# A minibinder interface on a bacterial toxin 50 domain

The target is a bacterial protein containing a toxin 50 domain. Its site spans helices, strands and loops, and mixes basic and polar side chains with a few hydrophobic ones.

Target sequence: MIGARISNKQLRHIKDRQEWIQRGQGSYMESMDDAQKVLDAMHSGDANILGRTKQGHLVVEYDGVTGFNNNPVAGFTDQSTNVFMIKGTAKPSVVPTSPTWKQQ

Starting binder: SKEEEKDRREVQSNFKAILRYGDKYEATKSKKKRRKIPDDLQQFLENIPRKQLKKIKKLVKKEGGLTPEVRTMLVGMIAFQIMENADDDED

Predicted starting complex, target first:
């Protein structure tokens, strides 16, 4: 069961945090509050469940929060997205991904 | 072990698939179609465990049939995903 509270692991996916910079400035959310809103929407049923990665990460779509798919090698800089991977269980984090994400 | 055998098979299967994305990228001349390939590859890489990505990165670096452009793209995307996935499974 995915926990109710965003973990401190989320900091590596928050824009301009040292954790985000040190991990290579990948996909990000603008605040911990935005990540918590996505997690809350997933638990309340307000987010659309799109599927799971093969690693088992739940993937949701939620229009109430904009995240950023940041993958410069793939050609994506600050790409707005409403699609998020939920990683972890007891210590969850929310990681934005491609707005065209499809279950494999 | 059965776990190690499964891991080895998955590494080889995923490596082969990644090379196919590279071949497709190199062969595709349409700018529109070519741009879609890294998006598809990003989504594919998101399914691969970090440990396997590290092994596949080494295999791609050694692969002799890649142009410098394709090698740089594949290695770079795998390296990016390794960093993006750091500590994800540590609950």
């Amino acid at each position: 069961m995915i926990g109710a509270r965003i973990s401190n692991k989320q900091l590596r996916h928050i824009k301009d945090r040292q954790e985000w910079i040190q991990r290579g400035q990948g996909s990000y959310m603008e605040s911990m509050d935005d990540a918590q809103k996505v997690l809350d929407a997933m638990h309340s049923g307000d987010a659309n469940i799109l599927g799971r990665t093969k690693q088992g990460h739940l993937v949701v779509e939620y229009d109430g929060v904009t995240g950023f798919n940041n993958n410069p090698v793939a050609g994506f800089t600050d790409q707005s997205t409403n699609v998020f991977m939920i990683k972890g269980t007891a210590k969850p984090s929310v990681v934005p991904t491609s707005p065209t994400w499809k279950q494999q | 072990s059965k776990e190690e055998e499964k891991d080895r098979r998955e590494v080889q299967s995923n490596f082969k698939a990644i090379l196919r994305y590279g071949d497709k990228y190199e062969a595709t001349k349409s700018k529109k179609k070519r741009r879609k390939i890294p998006d598809d590859l990003q989504q594919f890489l998101e399914n691969i465990p970090r440990k396997q990505l590290k092994k596949i990165k080494k295999l791609v670096k050694k692969e002799g049939g890649l142009t410098p452009e394709v090698r740089t793209m594949l290695v770079g995307m795998i390296a990016f995903q390794i960093m993006e996935n750091a500590d994800d499974d540590e609950d």

The 91-residue binder meets this site mainly through helix 2, helix 4 and the loops after them. Every structure and outcome here is a computer prediction, with no experiment behind it. Each candidate is built from the best design so far, the incumbent, and compared with it. Substitutions arrive in pairs, so neither partner can take sole credit or blame.

## Helices 2 and 4

Candidate 1, p.Glu46Gln with p.Asp88Trp, ranks far worse. In the incumbent, Glu46 hydrogen-bonds to the target's Thr97, and Asp88 forms salt bridges with the target's Arg12 and Lys87. The model cannot place the variant reliably, so lost charge pairing is only a possible cause.

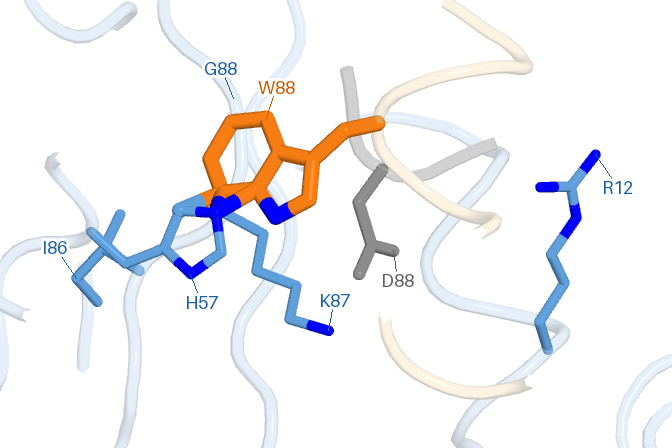
Binder p.Asp88Trp near target Arg12, His57 and Lys87, with the old side chain gray, the new one orange and target residues blue. The close-ups each come from a single predicted structure, whose polar contacts are dashed; the text follows the consensus of the predictions, so the two can differ.

Candidate 2 combines p.Asp39Trp and p.Gln43Glu and is predicted to weaken binding greatly. The binder's Asp39 and Gln43 each hydrogen-bond to target Ser98 and Thr100. Trp39 keeps the Ser98 bond and reaches target Gln79 and Pro99, but neither replacement holds Thr100. Added surface apparently fails to compensate for a thinner polar network.

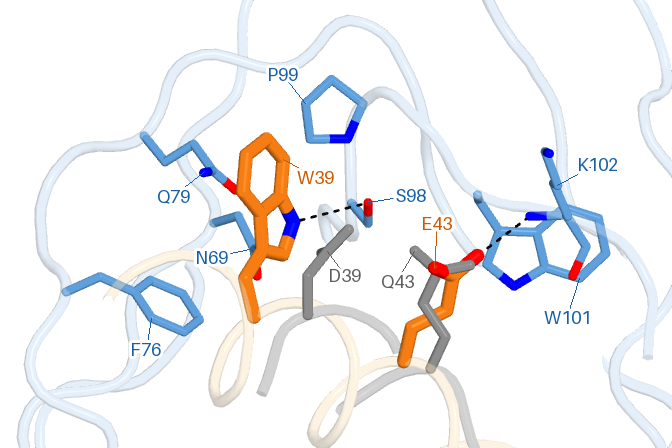
Binder p.Gln43Glu and p.Asp39Trp with target Phe76, Gln79, Ser98 and Trp101.

With p.Glu84Gln and p.Asp88Glu, candidate 3 ranks worse. Binder residue 84 exchanges hydrogen bonds to target Ser27 for bonds to Arg23. The longer Glu88 keeps a salt bridge to target Lys87 but switches from Arg12 to Arg23. These contacts look chemically reasonable and do not clearly explain the decline.

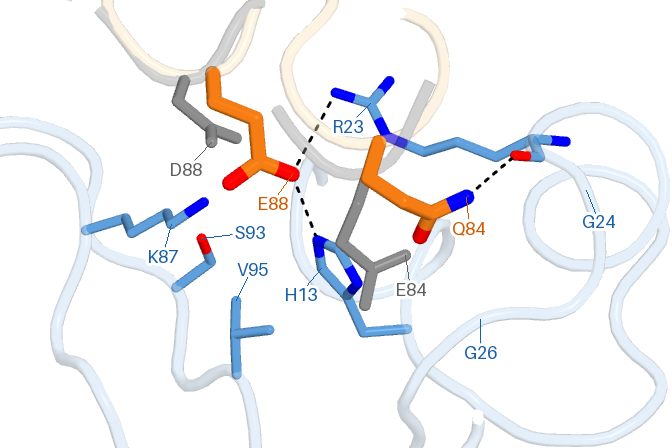
Binder p.Asp88Glu and p.Glu84Gln with target His13, Arg23 and Lys87.

Candidate 4, carrying p.Asp39Ala and p.Glu46Ile, is much less likely to bind, by the model. No dependable arrangement emerges. Neither new side chain can hydrogen-bond, which may matter because the old ones engage target Thr97, Ser98 and Thr100.

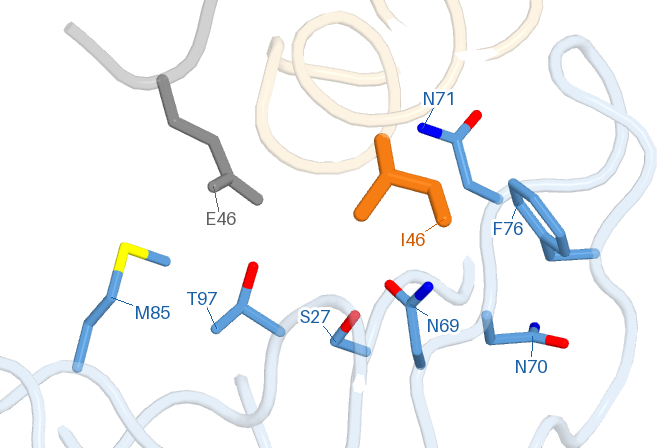
Binder p.Glu46Ile, laid onto the earlier design's pose, with target Phe76, Met85 and Thr97.

In candidate 5, p.Glu46Arg and p.Pro49Phe are predicted to destabilize the complex severely. The incumbent's Glu46 lies against target Met85, and its Pro49 against target Gln55. Charge reversal or the loss of proline's loop constraint could be responsible, but the variant's placement is too uncertain to tell.

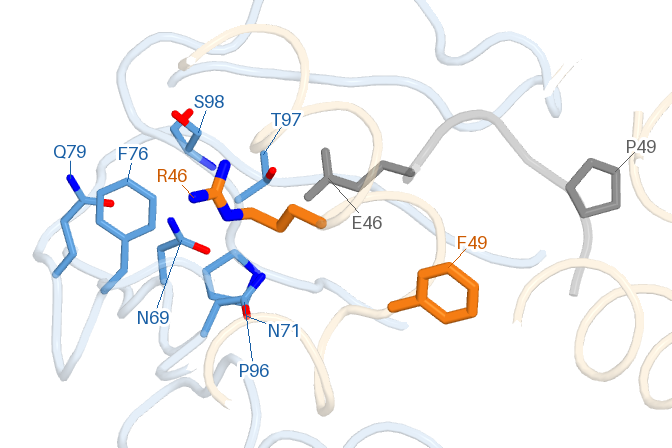
Binder p.Glu46Arg and p.Pro49Phe, laid onto the earlier design's pose, with target Asn71, Phe76 and Thr97.

Candidate 6 pairs p.Glu84Lys with p.Ala86Asp and ranks far worse. Lys84 gives up the bonds to target Ser27 and rests against Val95. Asp86 trades a backbone bond to target Arg12 for a salt bridge with Arg23. Lysine plausibly suits this already basic region poorly.

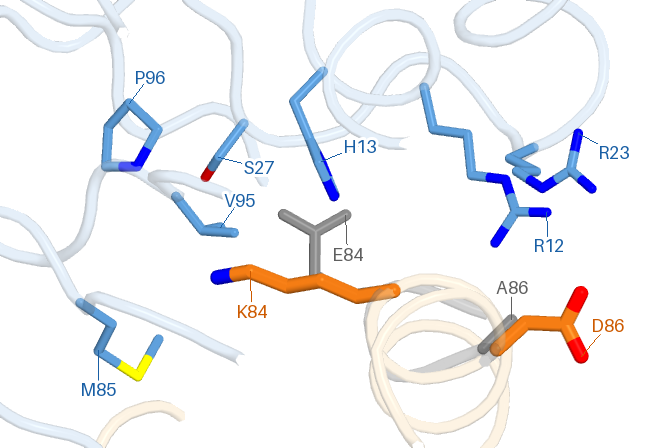
Binder p.Glu84Lys and p.Ala86Asp with target Arg12, Arg23, Ser27 and Val95.

## Helix 2 and the binder's loops

For candidate 7, p.Gln43Asn with p.Pro49Val, the predicted harm is large. The model settles on no trustworthy complex. Asparagine keeps glutamine's amide on a shorter stem, perhaps too short to bridge target Ser98, Thr100 and the Lys102 backbone.

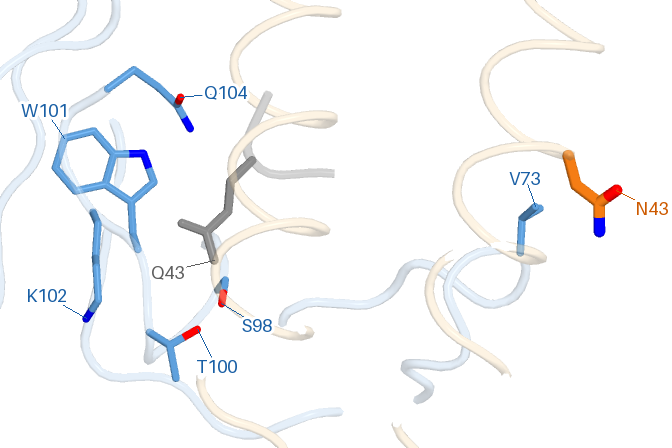
Binder p.Gln43Asn, laid onto the earlier design's pose, with target Ser98, Thr100, Trp101 and Lys102.

Candidate 8 introduces p.Gln43Leu and p.Asp91Glu, and predicted binding is far weaker. Leu43 keeps only the contact with target Trp101, and binder Asp39 also loses its bonds to target Ser98 and Thr100. Glu91 retains the bonds to target residues 89–91 and adds a salt bridge to Lys9, so the damage more likely lies in helix 2.

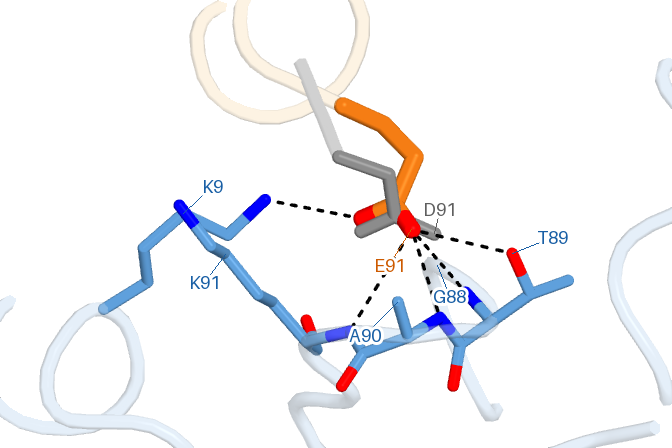
Binder p.Asp91Glu with target Lys9, Thr89, Ala90 and Lys91.

Candidate 9, with p.Ala86Asn and p.Glu90Val, ranks far below the incumbent. The backbone bond from binder residue 86 moves from target Arg12 to Arg23, while residue 90 goes from grazing target Lys9 to bonding through its backbone. Distant bonds also disappear, including binder Gln43 to target Thr100, which suggests a wider shift.

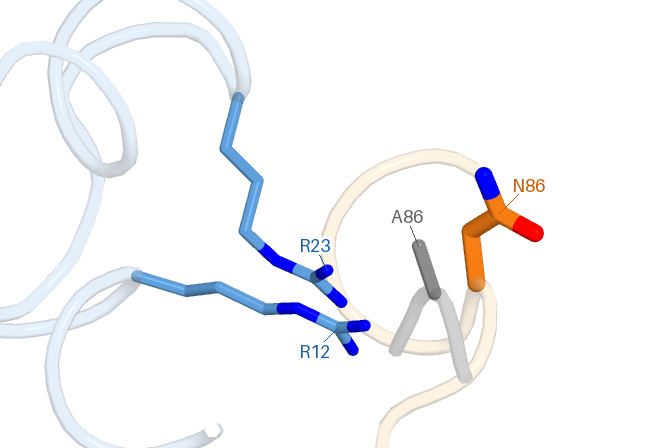
Binder p.Ala86Asn with target Arg12 and Arg23.

Together, p.Gln43Thr and p.Ile48Ala make candidate 10 less likely to bind, by the model. Thr43 touches target Trp101 and Gln104 but makes none of glutamine's hydrogen bonds. Ala48 loses the backbone bond to target Gln55. Smaller side chains appear to loosen this stretch.

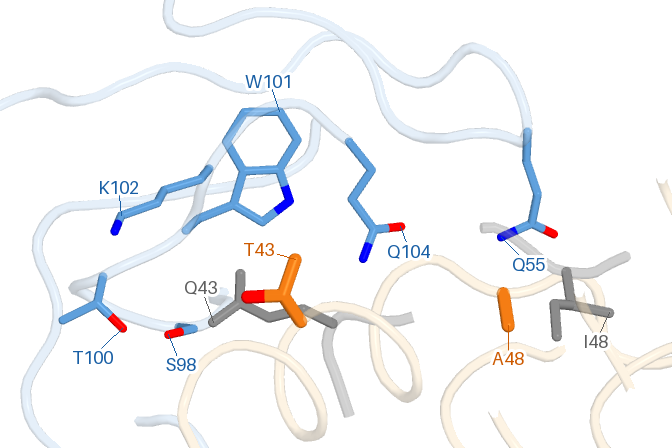
Binder p.Gln43Thr and p.Ile48Ala with target Gln55, Trp101 and Gln104.

Candidate 11 tests p.Gln43Asn with p.Glu46Met and ranks worse. Asn43 merely rests against target Trp101, consistent with insufficient reach. Met46 nestles among target Met85, Thr97 and Trp101 but loses the Thr97 hydrogen bond. The starting design is still the incumbent.

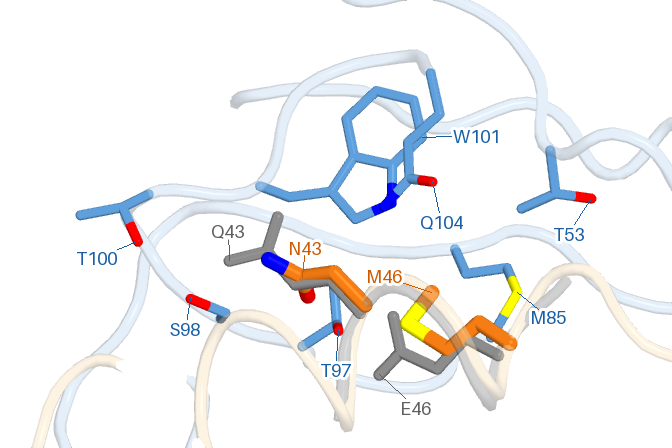
Binder p.Glu46Met and p.Gln43Asn with target Met85, Thr97 and Trp101.

## The Gly26 loop, Ala74 and Phe76 of the target

Candidate 12, p.Ala79Asp with p.Phe80Tyr, ranks better. The binder's Phe80 lies against target Gly26 and Asn71. Tyr80 keeps those contacts, extends to Gln25 and Asn70, and hydrogen-bonds to the backbones of Ser27 and Asn70. Residue 79 has no persistent target contact before or after, so the tyrosine hydroxyl is the likelier source of the gain. Both substitutions enter the incumbent.

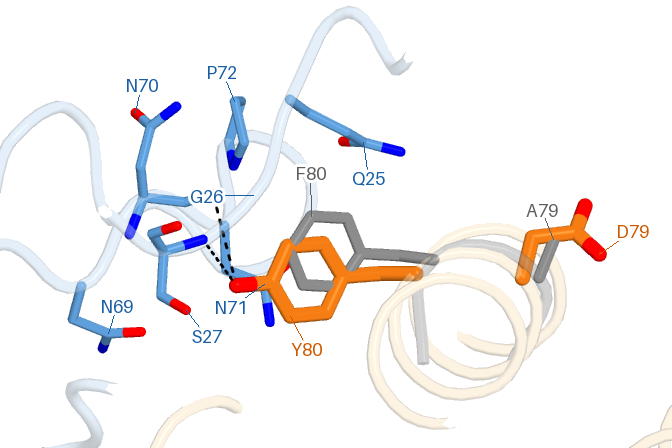
Binder p.Phe80Tyr and p.Ala79Asp with target Gln25, Gly26, Ser27, Asn70 and Asn71.

Candidate 13 adds p.Pro38Asn and p.Glu84Met, which are predicted to stabilize the complex. Asn38 keeps proline's contact with target Ala74 and adds a hydrogen bond to its backbone. Met84 surrenders glutamate's bonds to target Arg23 and Ser27, lies against His13, and keeps a backbone bond to Lys87. The new bond, the flexible nonpolar contact or both may account for the gain. This becomes the incumbent.

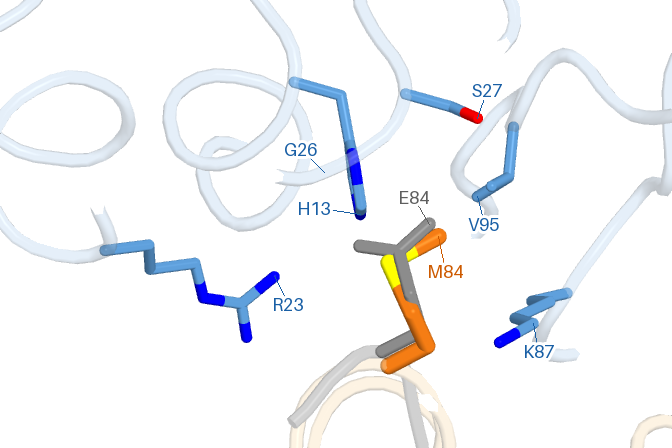
Binder p.Glu84Met with target His13, Arg23, Ser27 and Lys87.

In candidate 14, p.Asp39Tyr and p.Asp88Tyr are predicted to be harmless, ranking about level. Tyr39 stays against target Phe76 and bonds to Gln79 instead of Ser98 and Thr100. Tyr88 drops the bond that the incumbent's Asp88 makes to target His57 and finds no lasting partner. Neither aspartate seems essential in this background, and the incumbent stands.

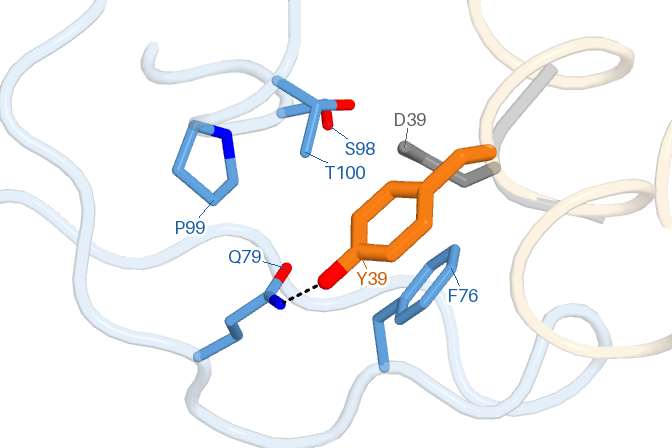
Binder p.Asp39Tyr with target Phe76, Gln79, Ser98 and Thr100.

## The binder's tail and both helices

Candidate 15, bearing p.Met83Gln and p.Asp91Tyr, is predicted to weaken binding. Gln83 hydrogen-bonds to target Gln25 but loses methionine's contact with Arg23. Tyr91 only skims target Lys9 and Lys91, whereas Asp91 bonds to the backbone of target residues 89–91. A carboxylate probably suits that loop's amides better than a ring does.

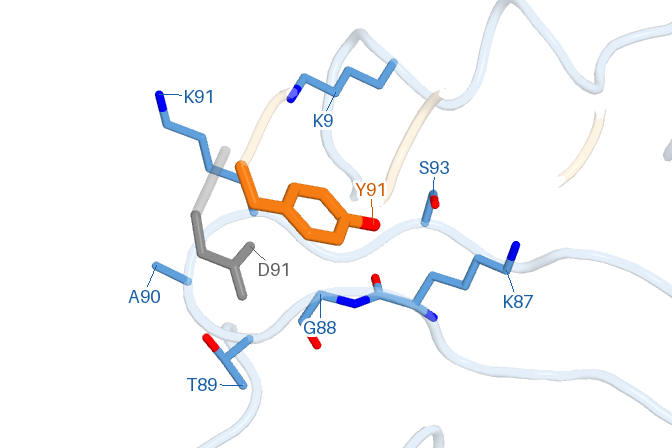
Binder p.Asp91Tyr with target Lys9, Thr89, Ala90 and Lys91.

Candidate 16 joins p.Glu90Trp to p.Asp91Tyr and ranks worse. The binder's Glu90 only brushes target lysines, and Trp90 finds no stable contact. Tyr91 again forfeits the loop hydrogen bonds, which supports the case for an acidic terminal residue.

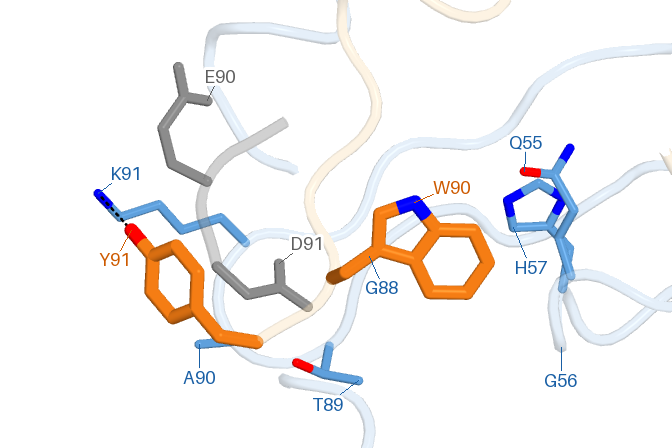
Binder p.Asp91Tyr and p.Glu90Trp with target Gly88, Thr89, Ala90 and Lys91.

In candidate 17, p.Arg35Tyr and p.Met84Tyr are predicted to be harmful. Tyr35 keeps the contact with target Phe76 and adds a bond to Gln79. Tyr84 leaves target His13 for Met85, Lys87 and Val95, bonding to the Val95 and Pro96 backbones. Meanwhile, binder Tyr80 loses contact with target Gln25 and Gly26, so the extra bulk may displace a useful neighbor.

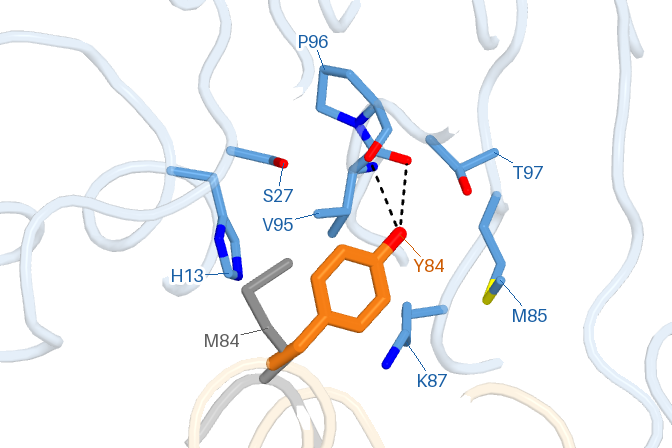
Binder p.Met84Tyr with target His13, Met85, Lys87, Val95 and Pro96.

Candidate 18, p.Glu46Gln with p.Ala86Val, ranks worse. Gln46 preserves glutamate's contacts and adds a bond to target Trp101, while Val86 meets target Arg23 more firmly than alanine does. These local gains do not explain the result, though binder Gln42 losing its bond to target Asn69 and its close fit against Asn71 may contribute.

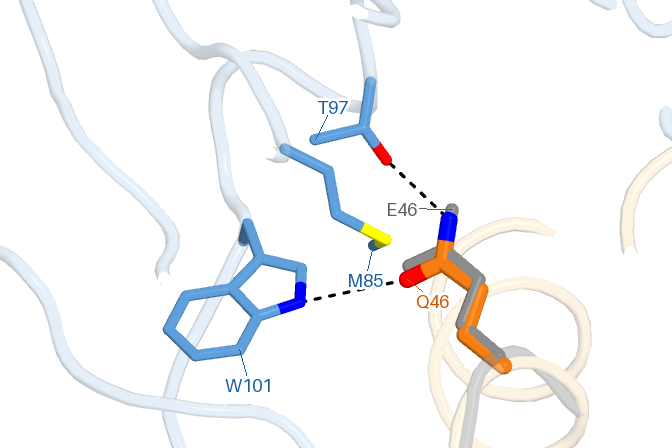
Binder p.Glu46Gln with target Met85, Thr97 and Trp101.

## The whole interface

The best design is candidate 13, carrying p.Pro38Asn, p.Ala79Asp, p.Phe80Tyr and p.Glu84Met. It ranks far better than the start, and the model is confident in its interface.

Final binder: SKEEEKDRREVQSNFKAILRYGDKYEATKSKKKRRKINDDLQQFLENIPRKQLKKIKKLVKKEGGLTPEVRTMLVGMIDYQIMMNADDDED

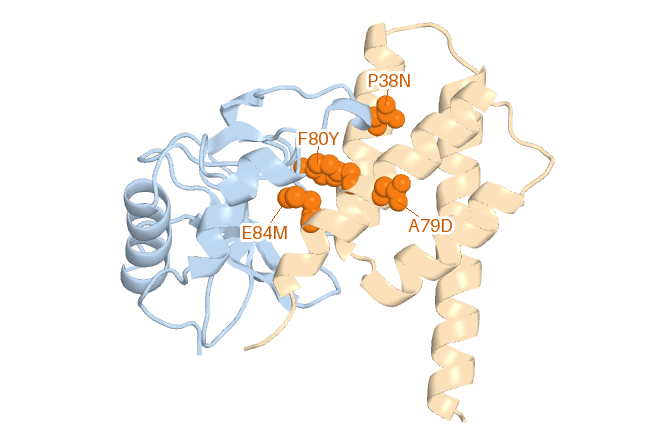
The final complex, with the target pale blue, the binder pale orange and side chains that differ from the start as orange spheres.

On helix 2, the predictions favor polar side chains with the right reach: Gln43 for the target's Ser98–Lys102 loop, Glu46 for its Thr97, and Gln42 for its Asn69 and Asn71. Every candidate altering binder position 43 or 46 ranks lower. Asn38 appears to suit target Ala74, while position 39 can accept aspartate or tyrosine beside target Phe76.

On helix 4, they favor Tyr80, whose ring and hydroxyl fit between the target's Gly26 and Asn70 loops, with flexible methionines at 83 and 84. Binder Asp87 pairs with target Arg12, and terminal Asp91 holds the backbone of target residues 89–91.

The patterns to avoid, always seen in paired substitutions, are shortened or nonpolar residues at binder position 43, replacement of Glu46, lysine or tyrosine at 84, and aromatic residues at the tip of the tail. Extra local contacts often accompany a worse prediction when established ones are lost elsewhere.